# Reading the Interface of a Minibinder on a YncE Family Protein

The most distinctive residue at this site is a phenylalanine on a strand of the target, a YncE family protein from Streptomyces, and a 78-residue minibinder gathers around it.

Target sequence: MTPTPAGPPRDLLTVVSQTGPTVTFFDAATHERLEVLQVPPQPHELCFDPDHRLLYCTSTYRSGFYHANEGPPHEITVIDVDTRTVIATLDTTPDHAPHGLALDRARGRLHVSVKATGTEPGGVLIIDTRTHARLGRIPTMAPGPHWFALTPDGRQGFATNKEAPFISVVDPDRGR

Starting binder sequence: MTFEEYAKKFIEIIKDDPDYKIDVSGYKLSNRPPSEEELAKTLVIILPLDDKGIKIRLYFDKDNKLIGSELIEDLSSN

A model of the two together, with the target as the first chain:
Amino acid sequence: MTPTPAGPPRDLLTVVSQTGPTVTFFDAATHERLEVLQVPPQPHELCFDPDHRLLYCTSTYRSGFYHANEGPPHEITVIDVDTRTVIATLDTTPDHAPHGLALDRARGRLHVSVKATGTEPGGVLIIDTRTHARLGRIPTMAPGPHWFALTPDGRQGFATNKEAPFISVVDPDRGR
Amino acid sequence: MTFEEYAKKFIEIIKDDPDYKIDVSGYKLSNRPPSEEELAKTLVIILPLDDKGIKIRLYFDKDNKLIGSELIEDLSSN
């Protein structure tokens, strides 16, 4: 079954603003602002899944006067890029401060760095990009992973550690 | 398209938006984050939204002046 091809997609620019707190869509050719989406504070990272045409946005910190008493941040906002609407908010609890995002497109997995809480080390959450189910957690053995990147083949991940003098190397395929 | 070309395009788009009100005066575009002593507001930009996109981070001070930029991901090189 071959559906009728849609016309070419818009050439889009997406921008996360930490202080909005917003994700904004622009038409990259016309410069028109198409949509401004409110997201939980403070958004820090975007990751696009071209297969499902979903954009993920992590909310990492609650600093800011409006949410001083809401507890630790835990949100990943899921945005449908075709409708330019928020369709879900994923909850990383009991992990918090989701930050770095990396897509393993071939395996349909989203990797999200999260910070240590109390006595637990920081880690990388693994989320199924089709169902958004939490598939697992890889500990990084450091209290505060920050940015996360994958090798192009998806076989190694690297997490920077804001509070420790080393970079954690993780194997996403083994869950550890 | 190079990091510099993409970054200039991003800057041209967002500088015209009345809500962002960014100041790009005096900035020479480079793949260099700012020093830690500056108050910084970070913007993450993905352009274009396809499987060959490039991700750039722009850094601003408290007065919305552009003080740094960084290439985070370039999928087009594969």
């Amino acid at each position: 079954m071959t559906p009728t091809p849609a016309g070419p997609p818009r050439d889009l620019l997406t921008v996360v603003s930490q202080t909005g707190p917003t994700v904004t869509f622009f038409d990259a050719a016309t410069h028109e602002r198409l949509e401004v989406l409110q997201v939980p504070p403070q958004p820090h990272e975007l990751c696009f899944d071209p297969d499902h045409r979903l954009l993920y946005c992590t909310s990492t910190y609650r600093s800011g006067f409006y949410h001083a008493n809401e507890g630790p941040p835990h949100e990943i906002t899921v945005i449908d890029v075709d409708t330019r609407t928020v369709i879900a908010t994923l909850d990383t609890t009991p992990d918090h401060a989701p930050h770095g995002l990396a897509l393993d497109r071939a395996r349909g997995r989203l990797h999200v760095s999260v910070k240590a809480t109390g006595t637990e080390p920081g880690g990388v959450l693994i989320i199924d990009t089709r169902t958004h189910a939490r598939l697992g957690r890889i500990p990084t053995m450091a209290p505060g992973p920050h940015w996360f990147a994958l090798t192009p083949d998806g076989r190694q991940g690297f997490a920077t550690n804001k509070e420790a003098p080393f970079i954690s190397v993780v194997d996403p395929d083994r869950g550890r | 398209m190079t990091f510099e070309e993409y970054a200039k395009k991003f800057i041209e788009i967002i500088k015209d938006d009345p809500d962002y009100k960014i100041d790009v005066s005096g900035y020479k575009l480079s793949n260099r984050p700012p020093s830690e002593e500056e108050l910084a507001k970070t913007l993450v930009i993905i352009l274009p939204l396809d499987d060959k996109g490039i991700k750039i981070r722009l850094y601003f001070d408290k007065d919305n002046k552009l003080i740094g930029s960084e290439l985070i991901e370039d999928l087009s090189s594969n």

That phenylalanine is the target's F26. In the starting design it meets I13 and I14 from the binder's helix, and D17 and Y20 from the loop that follows. Beside it lies the target's R33, a positive charge paired with the binder's D17 and D19. The binder's first strand, roughly residues 40 to 47, runs along the target's L13 to Q18, with V44 and I46 pairing backbone to backbone with V16 and T14. Further along, the binder's K55 and R57 reach the target's E45, and its D51 reaches R105.

Structures and outcomes alike are computed, not measured: each replacement is judged by how favorably a structure prediction model rates the resulting interface.

## Step 1: D17S/A40E

The baseline is the starting design. D17, in the loop after the helix, lies against the target's F26 and R33 and forms a salt bridge with R33. A40, at the start of the first strand, has no lasting contact. What happens when D17 becomes serine and A40 becomes glutamate?

Result: The pair comes out ahead in the prediction and becomes the new baseline. S17 still touches F26 but gives up the salt bridge, while E40 finds no stable partner. D51 also loses its contacts with the target's P50 and R105. The binder's D19 still pairs with R33, which may make a second negative charge dispensable. The contacts don't show which replacement helps.

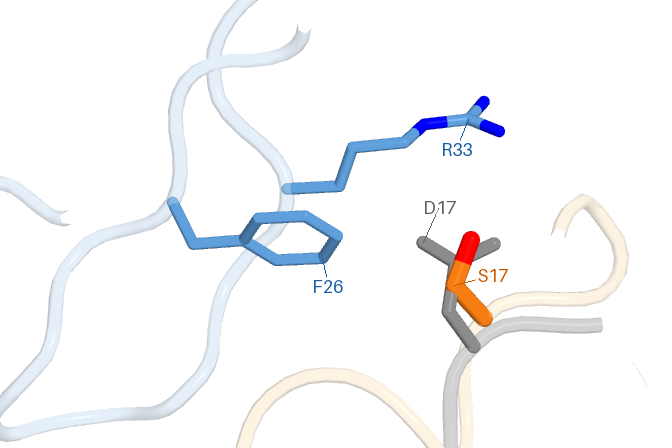
Close-up of D17S near the target's F26 and R33, with the old side chain gray, the new one orange and the target's residues blue. Dashes in these pictures mark polar contacts in a single prediction; a bond that most other predictions lack is treated as absent in the text.

## Step 2: L49F/R57A

L49, in the loop after the first strand, pairs by backbone with the target's L12 and nestles among L12, T14, F48 and V81. R57, on the second strand, forms a salt bridge with the target's E45 and lies against W147. Can a larger ring at 49 and a bare methyl at 57 do the same work?

Result: This version scores below the baseline, which stays as it was. The pose shifts, F49 is left only near the target's D11, and A57 only near W147. Alanine has no charge to offer E45, a likely part of the loss, but the two replacements can't be separated.

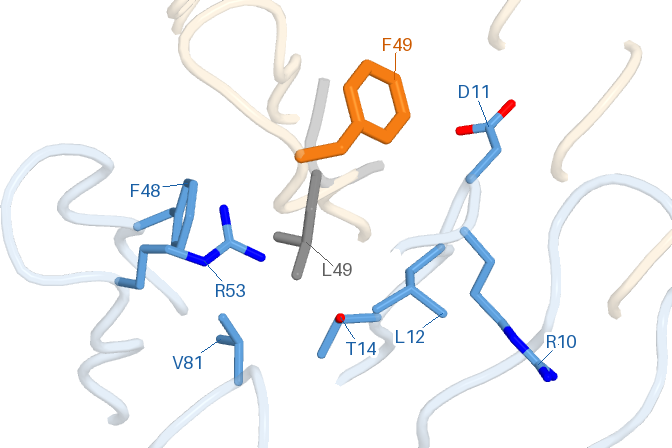
Close-up of L49F with the target's D11, L12, T14, F48 and V81.

## Step 3: I46T

I46 sits on the first strand, its side chain against the target's L13 and V15. Threonine is also branched, but smaller and more polar. Is it a fair substitute?

Result: The replacement is predicted to destabilize the complex, so the baseline is kept. T46 pairs by backbone with the target's T14 and touches L46, but it no longer meets L13 or V15. The likely reason is that threonine offers less greasy surface to a greasy stretch of the target.

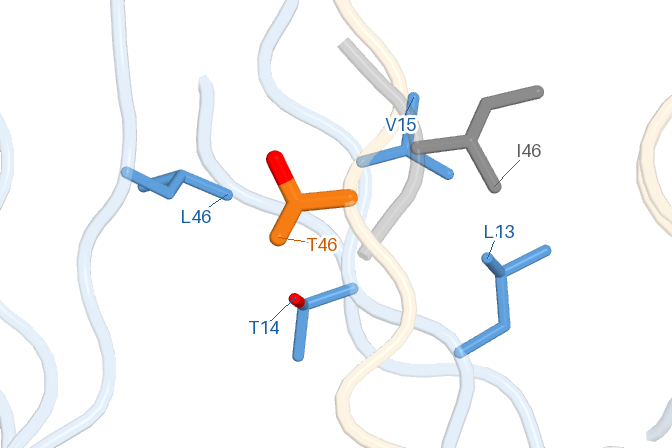
Close-up of I46T with the target's L13, T14, V15 and L46.

## Step 4: Y20F/L39I

Y20, in the loop after the helix, rests on the target's V15, S17 and F26 and hydrogen-bonds to T24. L39, in the loop before the first strand, has no lasting contact. What is the cost of removing the tyrosine's hydroxyl while leucine 39 becomes isoleucine?

Result: There is no net cost; the pair scores above the baseline and replaces it. F20 keeps all three packing contacts and loses only the hydrogen bond to T24. I39 has no stable contact in this model. The pose shifts, and T42 now bonds to the target's Q18 through both backbone and side chain. Perhaps the aromatic ring matters more at 20 than the hydroxyl, though L39I may share the credit.

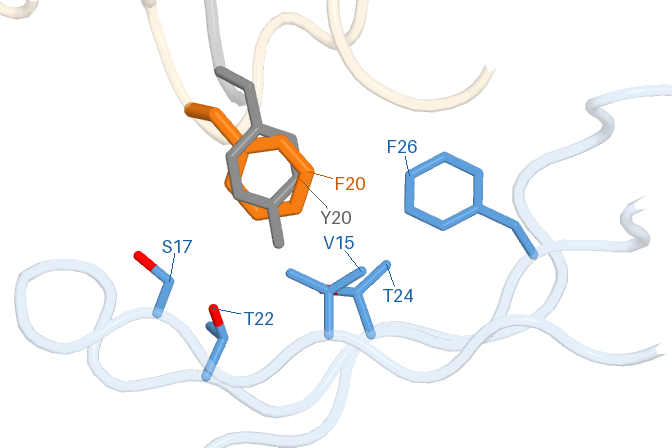
Close-up of Y20F with the target's V15, S17, T24 and F26.

## Step 5: E12Y/R57L

E12, on the helix, only comes near the target's H31. R57 again holds its salt bridge with E45 and its contact with W147. Could a tyrosine find more to do at 12, and could leucine serve at 57?

Result: The design falls far behind in the prediction, and the baseline is unchanged. Y12 gains no stable contact. L57 keeps W147 but loses E45, and nearby I13 and S17 each lose a contact, with A28 and F26. Leucine carries no charge to answer E45, which probably contributes, although E12Y may also do harm.

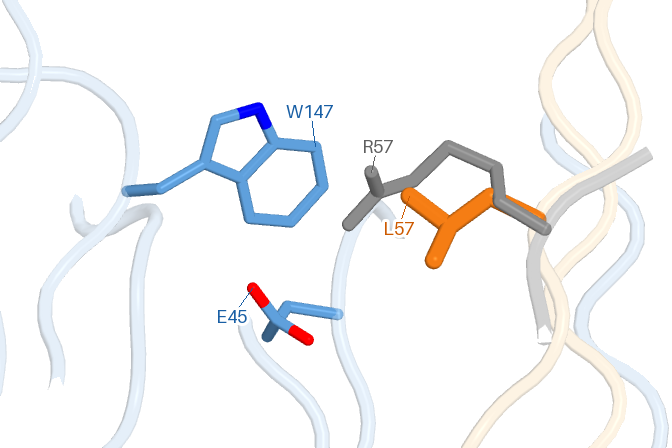
Close-up of R57L with the target's E45 and W147.

## Step 6: I13E/L47F

I13, on the helix, is buried among the target's L13, F26, A28 and H31. L47, at the end of the first strand, covers D11, L12 and L13. Suppose the first becomes a charged glutamate and the second a larger phenylalanine: how does the pair fare?

Result: It scores far below the baseline, which remains in place. E13 hydrogen-bonds to H31 but leaves L13, F26 and A28, while F47 touches only L13. A negative charge is a poor match for that greasy pocket, the likeliest reason for the drop, though this pair alone can't settle it.

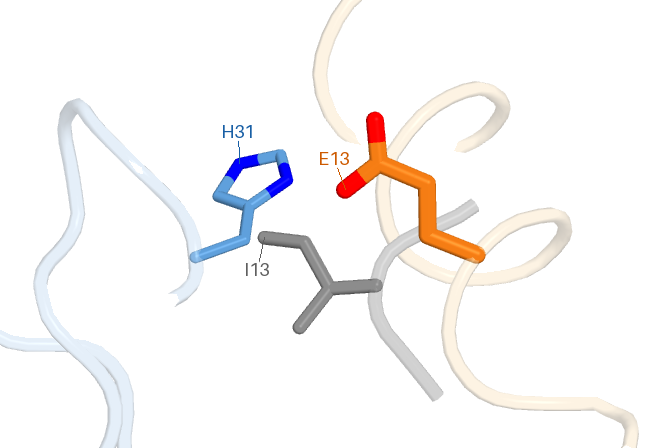
Close-up of I13E with the target's H31, the old binder laid onto the new pose.

## Step 7: L47F

The same phenylalanine can be tried by itself. L47 still covers the target's D11, L12 and L13, and I13 is left intact. Does the larger ring help or hinder?

Result: Alone, L47F is predicted to stabilize the complex, and it joins the baseline. F47 keeps every contact of the leucine and adds A28, while L49 gains the target's F25. The larger side chain probably covers more greasy surface. This also points to I13E as the source of the previous loss.

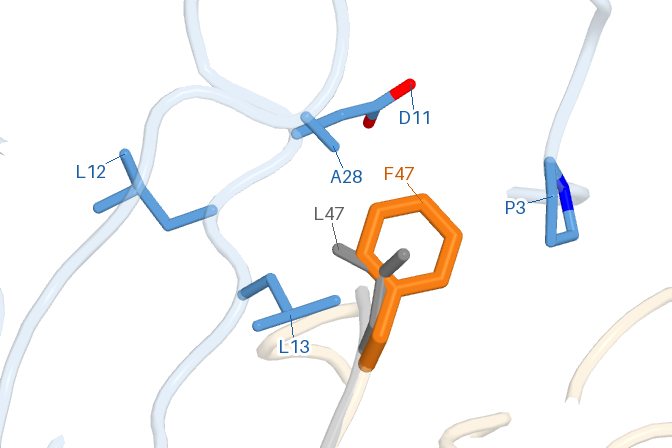
Close-up of L47F with the target's D11, L12, L13 and A28.

## Step 8: V44F

V44, in the middle of the first strand, pairs by backbone with the target's V16 and packs against its side chain. Does a much larger aromatic residue improve on valine here?

Result: The prediction sees hardly any difference, and the baseline stays. F44 keeps the backbone pairing but trades V16's side chain for E45 and L46. Elsewhere, I46 gains T14 and loses C47, I13 loses L13, and L49 loses F25. Gains and losses seem roughly to cancel.

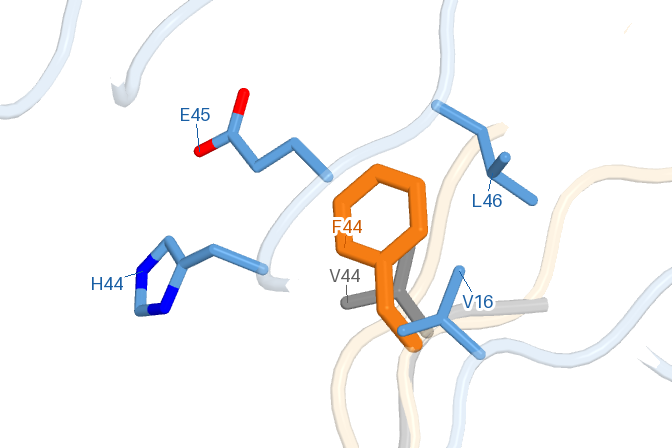
Close-up of V44F with the target's V16, E45 and L46.

## Step 9: Y6R/V44S

Y6, on the helix, has no lasting contact with the target. V44 is again paired with V16 and packed against it. What if the first becomes arginine and the second a small, polar serine?

Result: This pair comes out far behind, and the baseline holds. The pose shifts, and neither R6 nor S44 makes a stable contact. T42's side-chain bond to Q18 disappears too. Serine lacks valine's greasy surface, which may weaken the middle of the strand, but Y6R can't be cleared of blame.

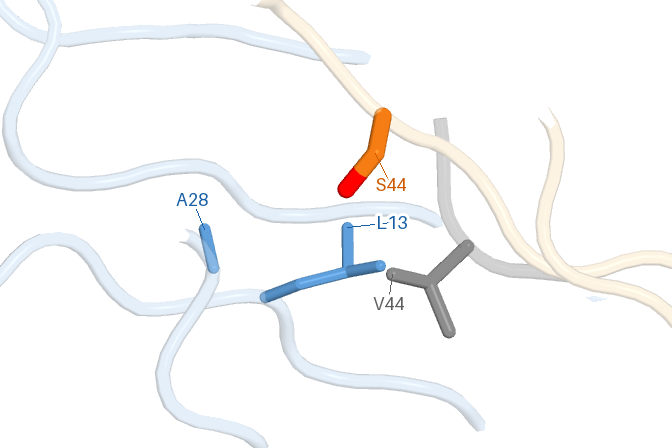
Close-up of V44S with the target's L13 and A28, the old binder laid onto the new pose.

## Step 10: I13K/K55I

I13 holds its place among the target's L13, F26, A28 and H31. K55, on the second strand, uses its side chain to hydrogen-bond to the backbone of L46. Can lysine work at 13, where glutamate was tried, while K55 becomes isoleucine?

Result: The pair is predicted to destabilize the complex severely, and the baseline is retained. The modelled placement is too uncertain for new contacts to be read. A positive charge probably suits the greasy pocket no better than a negative one, and isoleucine can't replace lysine's hydrogen bond; the shares are unknown.

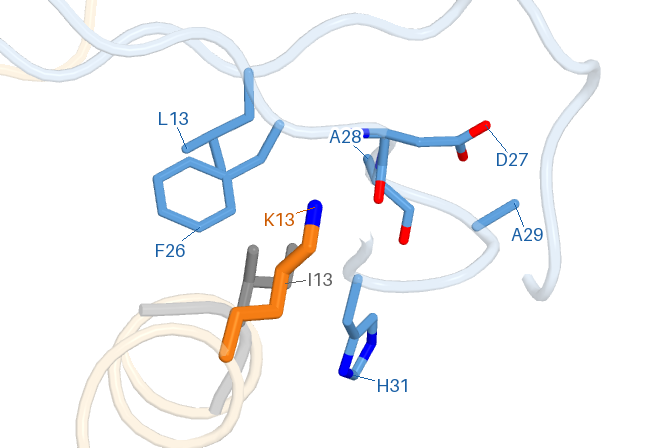
Close-up of I13K with the target's L13, F26, A28 and H31, the variant laid onto the earlier design's pose.

## Step 11: I39E/P48Y

I39 now lies against the target's Y66. P48, just after the first strand, only skirts D11 and L12. What do a charge at 39 and an aromatic ring at 48 bring?

Result: Together they score far below the baseline, which doesn't change. Y48 finds the target's F48 and L55, but E39 loses Y66, the pose shifts, and K41, T42 and I46 each drop a contact. Glutamate is a weaker partner than isoleucine for an aromatic face, a possible factor, though neither replacement was tested alone.

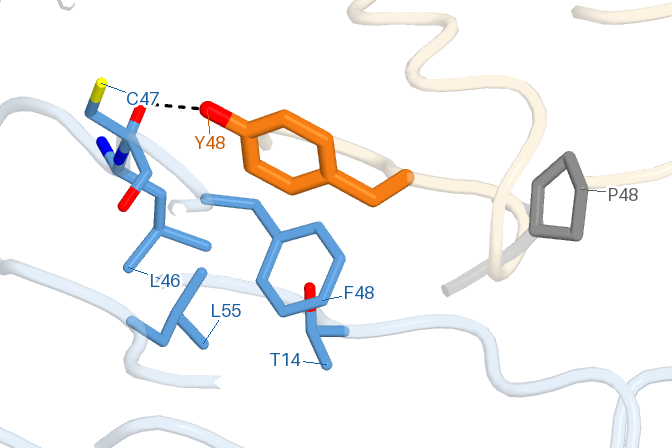
Close-up of P48Y with the target's F48 and L55, the old binder laid onto the new pose.

## Step 12: E12D

E12 sits on the helix near the target's H31 without a firm contact. Does shortening it to aspartate, with the charge kept, matter?

Result: The two designs are level in the prediction, so the baseline stays. D12 is still merely close to H31. With the charge the same and little contact to lose, a flat result is unsurprising.

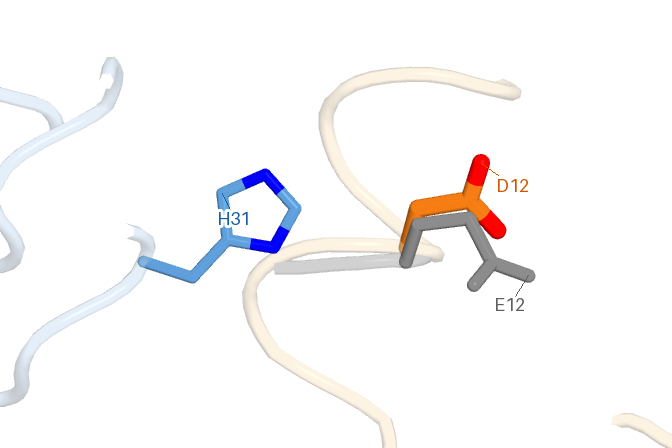
Close-up of E12D with the target's H31.

## Step 13: L43H/D50Y

L43, on the first strand, packs against the target's V15 and S17. D50, in the following loop, passes close to F48 and P50. Can histidine and tyrosine take over?

Result: The design drops far behind, and the baseline stands. H43 keeps V15 and S17 and even adds a side-chain hydrogen bond to V16's backbone, while Y50 meets the target's P9. K41, F47 and L49 each lose a contact. Histidine is more polar than leucine, which may count against it, but the contacts don't fully explain so large a loss.

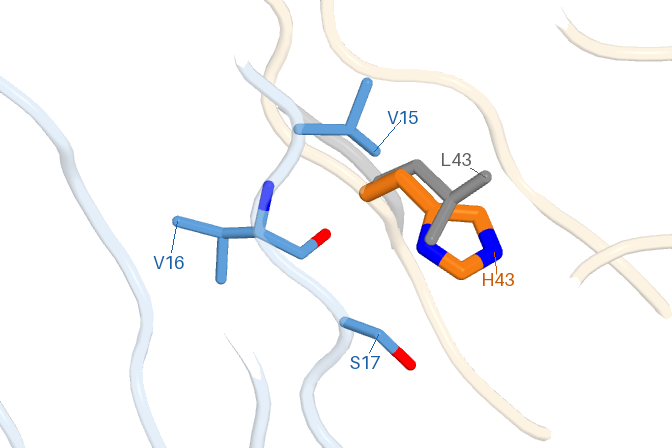
Close-up of L43H with the target's V15, V16 and S17.

## Step 14: E36F/E40L

E36, in the loop before the first strand, forms a salt bridge with the target's K162. E40 lies near Q18 and Y66 without gripping either. What follows if both charges give way to greasy side chains?

Result: The pair scores below the baseline, which is kept. F36 makes no stable contact, and L40 is only near Q18. Phenylalanine can't answer K162's positive charge, a plausible cause, with E40L's part unresolved.

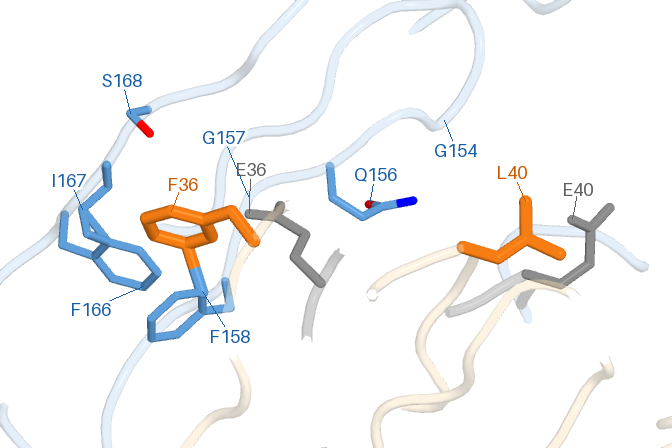
Close-up of E36F and E40L with the target's Q156, F158, F166 and I167.

## Step 15: S17D/F47P

S17 touches the target's F26. F47 covers D11, L12, L13 and A28. Aspartate would return to 17, and proline would replace the ring at 47. Where does that lead?

Result: It is predicted to destabilize the complex strongly, and the baseline remains. D17 recovers its salt bridge with R33, yet P47 is left only near L12 and L13. Losing the large aromatic side chain probably outweighs the regained charge pair, though the two were not separated.

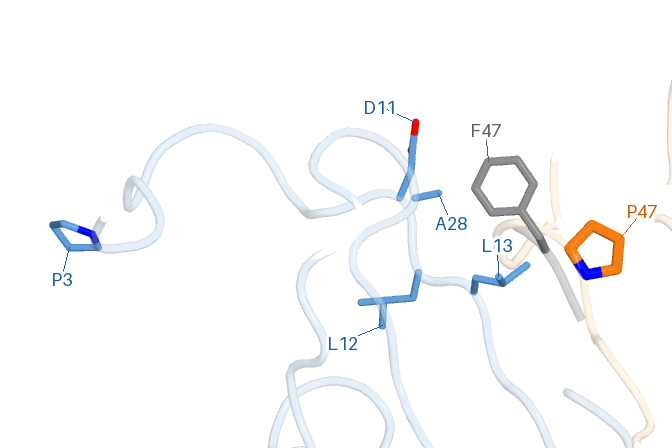
Close-up of F47P with the target's D11, L12, L13 and A28.

## Step 16: E38D/K52P

E38 and K52 sit in loops on either side of the first strand, and neither has a lasting contact. Are such positions free to change?

Result: Not in this combination, which comes out behind; the baseline is unchanged. D38 comes near the target's H67, and P52 and P48 both meet F48. But L49 loses F25 and V81, and D51 loses P50. Those losses may outweigh the gains; which replacement causes them is unclear.

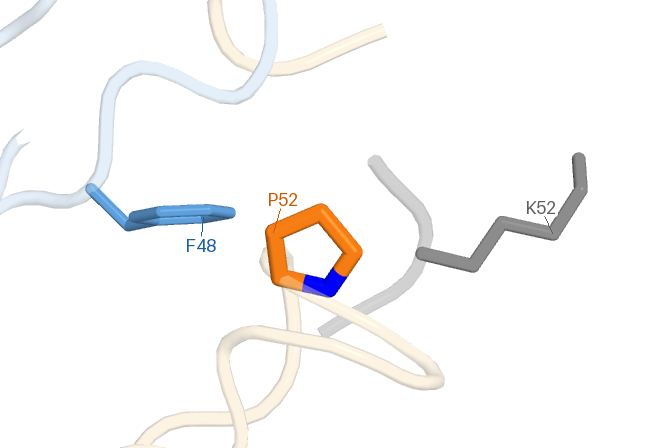
Close-up of K52P with the target's F48, the old binder laid onto the new pose.

## The best design and what this target wants

The best design overall is the baseline set in step 7. It carries D17S, A40E, Y20F, L39I and L47F, and is predicted to be far better than the start.

Final binder sequence: MTFEEYAKKFIEIIKDSPDFKIDVSGYKLSNRPPSEEEIEKTLVIIFPLDDKGIKIRLYFDKDNKLIGSELIEDLSSN

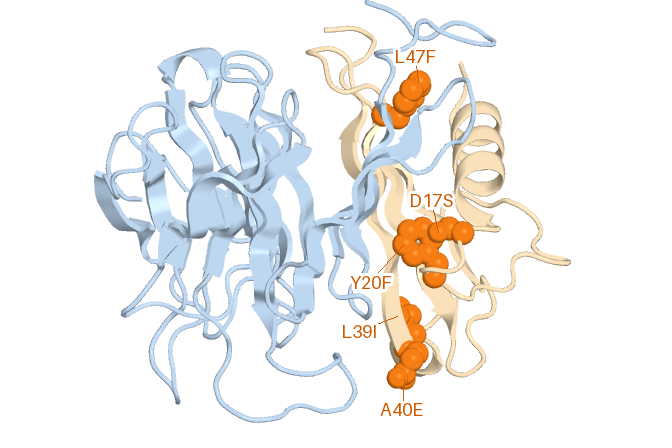
The whole final complex, target pale blue and binder pale orange, with side chains that differ from the start as orange spheres.

The predictions favor greasy side chains where the binder meets the target's L13, F26 and A28. Position 13 is best left as isoleucine: both charged versions came with large losses, and the glutamate is the likely culprit in its pair. Position 47 favors phenylalanine, the clearest single gain. Phenylalanine also serves well at 20, though its benefit was never isolated from L39I.

Along the first strand, the predictions favor isoleucine over threonine at 46. Position 44 accepts valine or phenylalanine, while serine appeared only in a poor pair. Leucine at 43 is the safer choice, with the same caution.

Charges belong at the edges, opposite a partner: D19 facing R33, E36 facing K162, and R57 facing E45. Both uncharged replacements at 57 came with losses, though never alone. More charge is not always better, since serine at 17 sits in the best design. Finally, a residue without contacts is not automatically free to change, as the loop replacements at 38 and 52 suggest.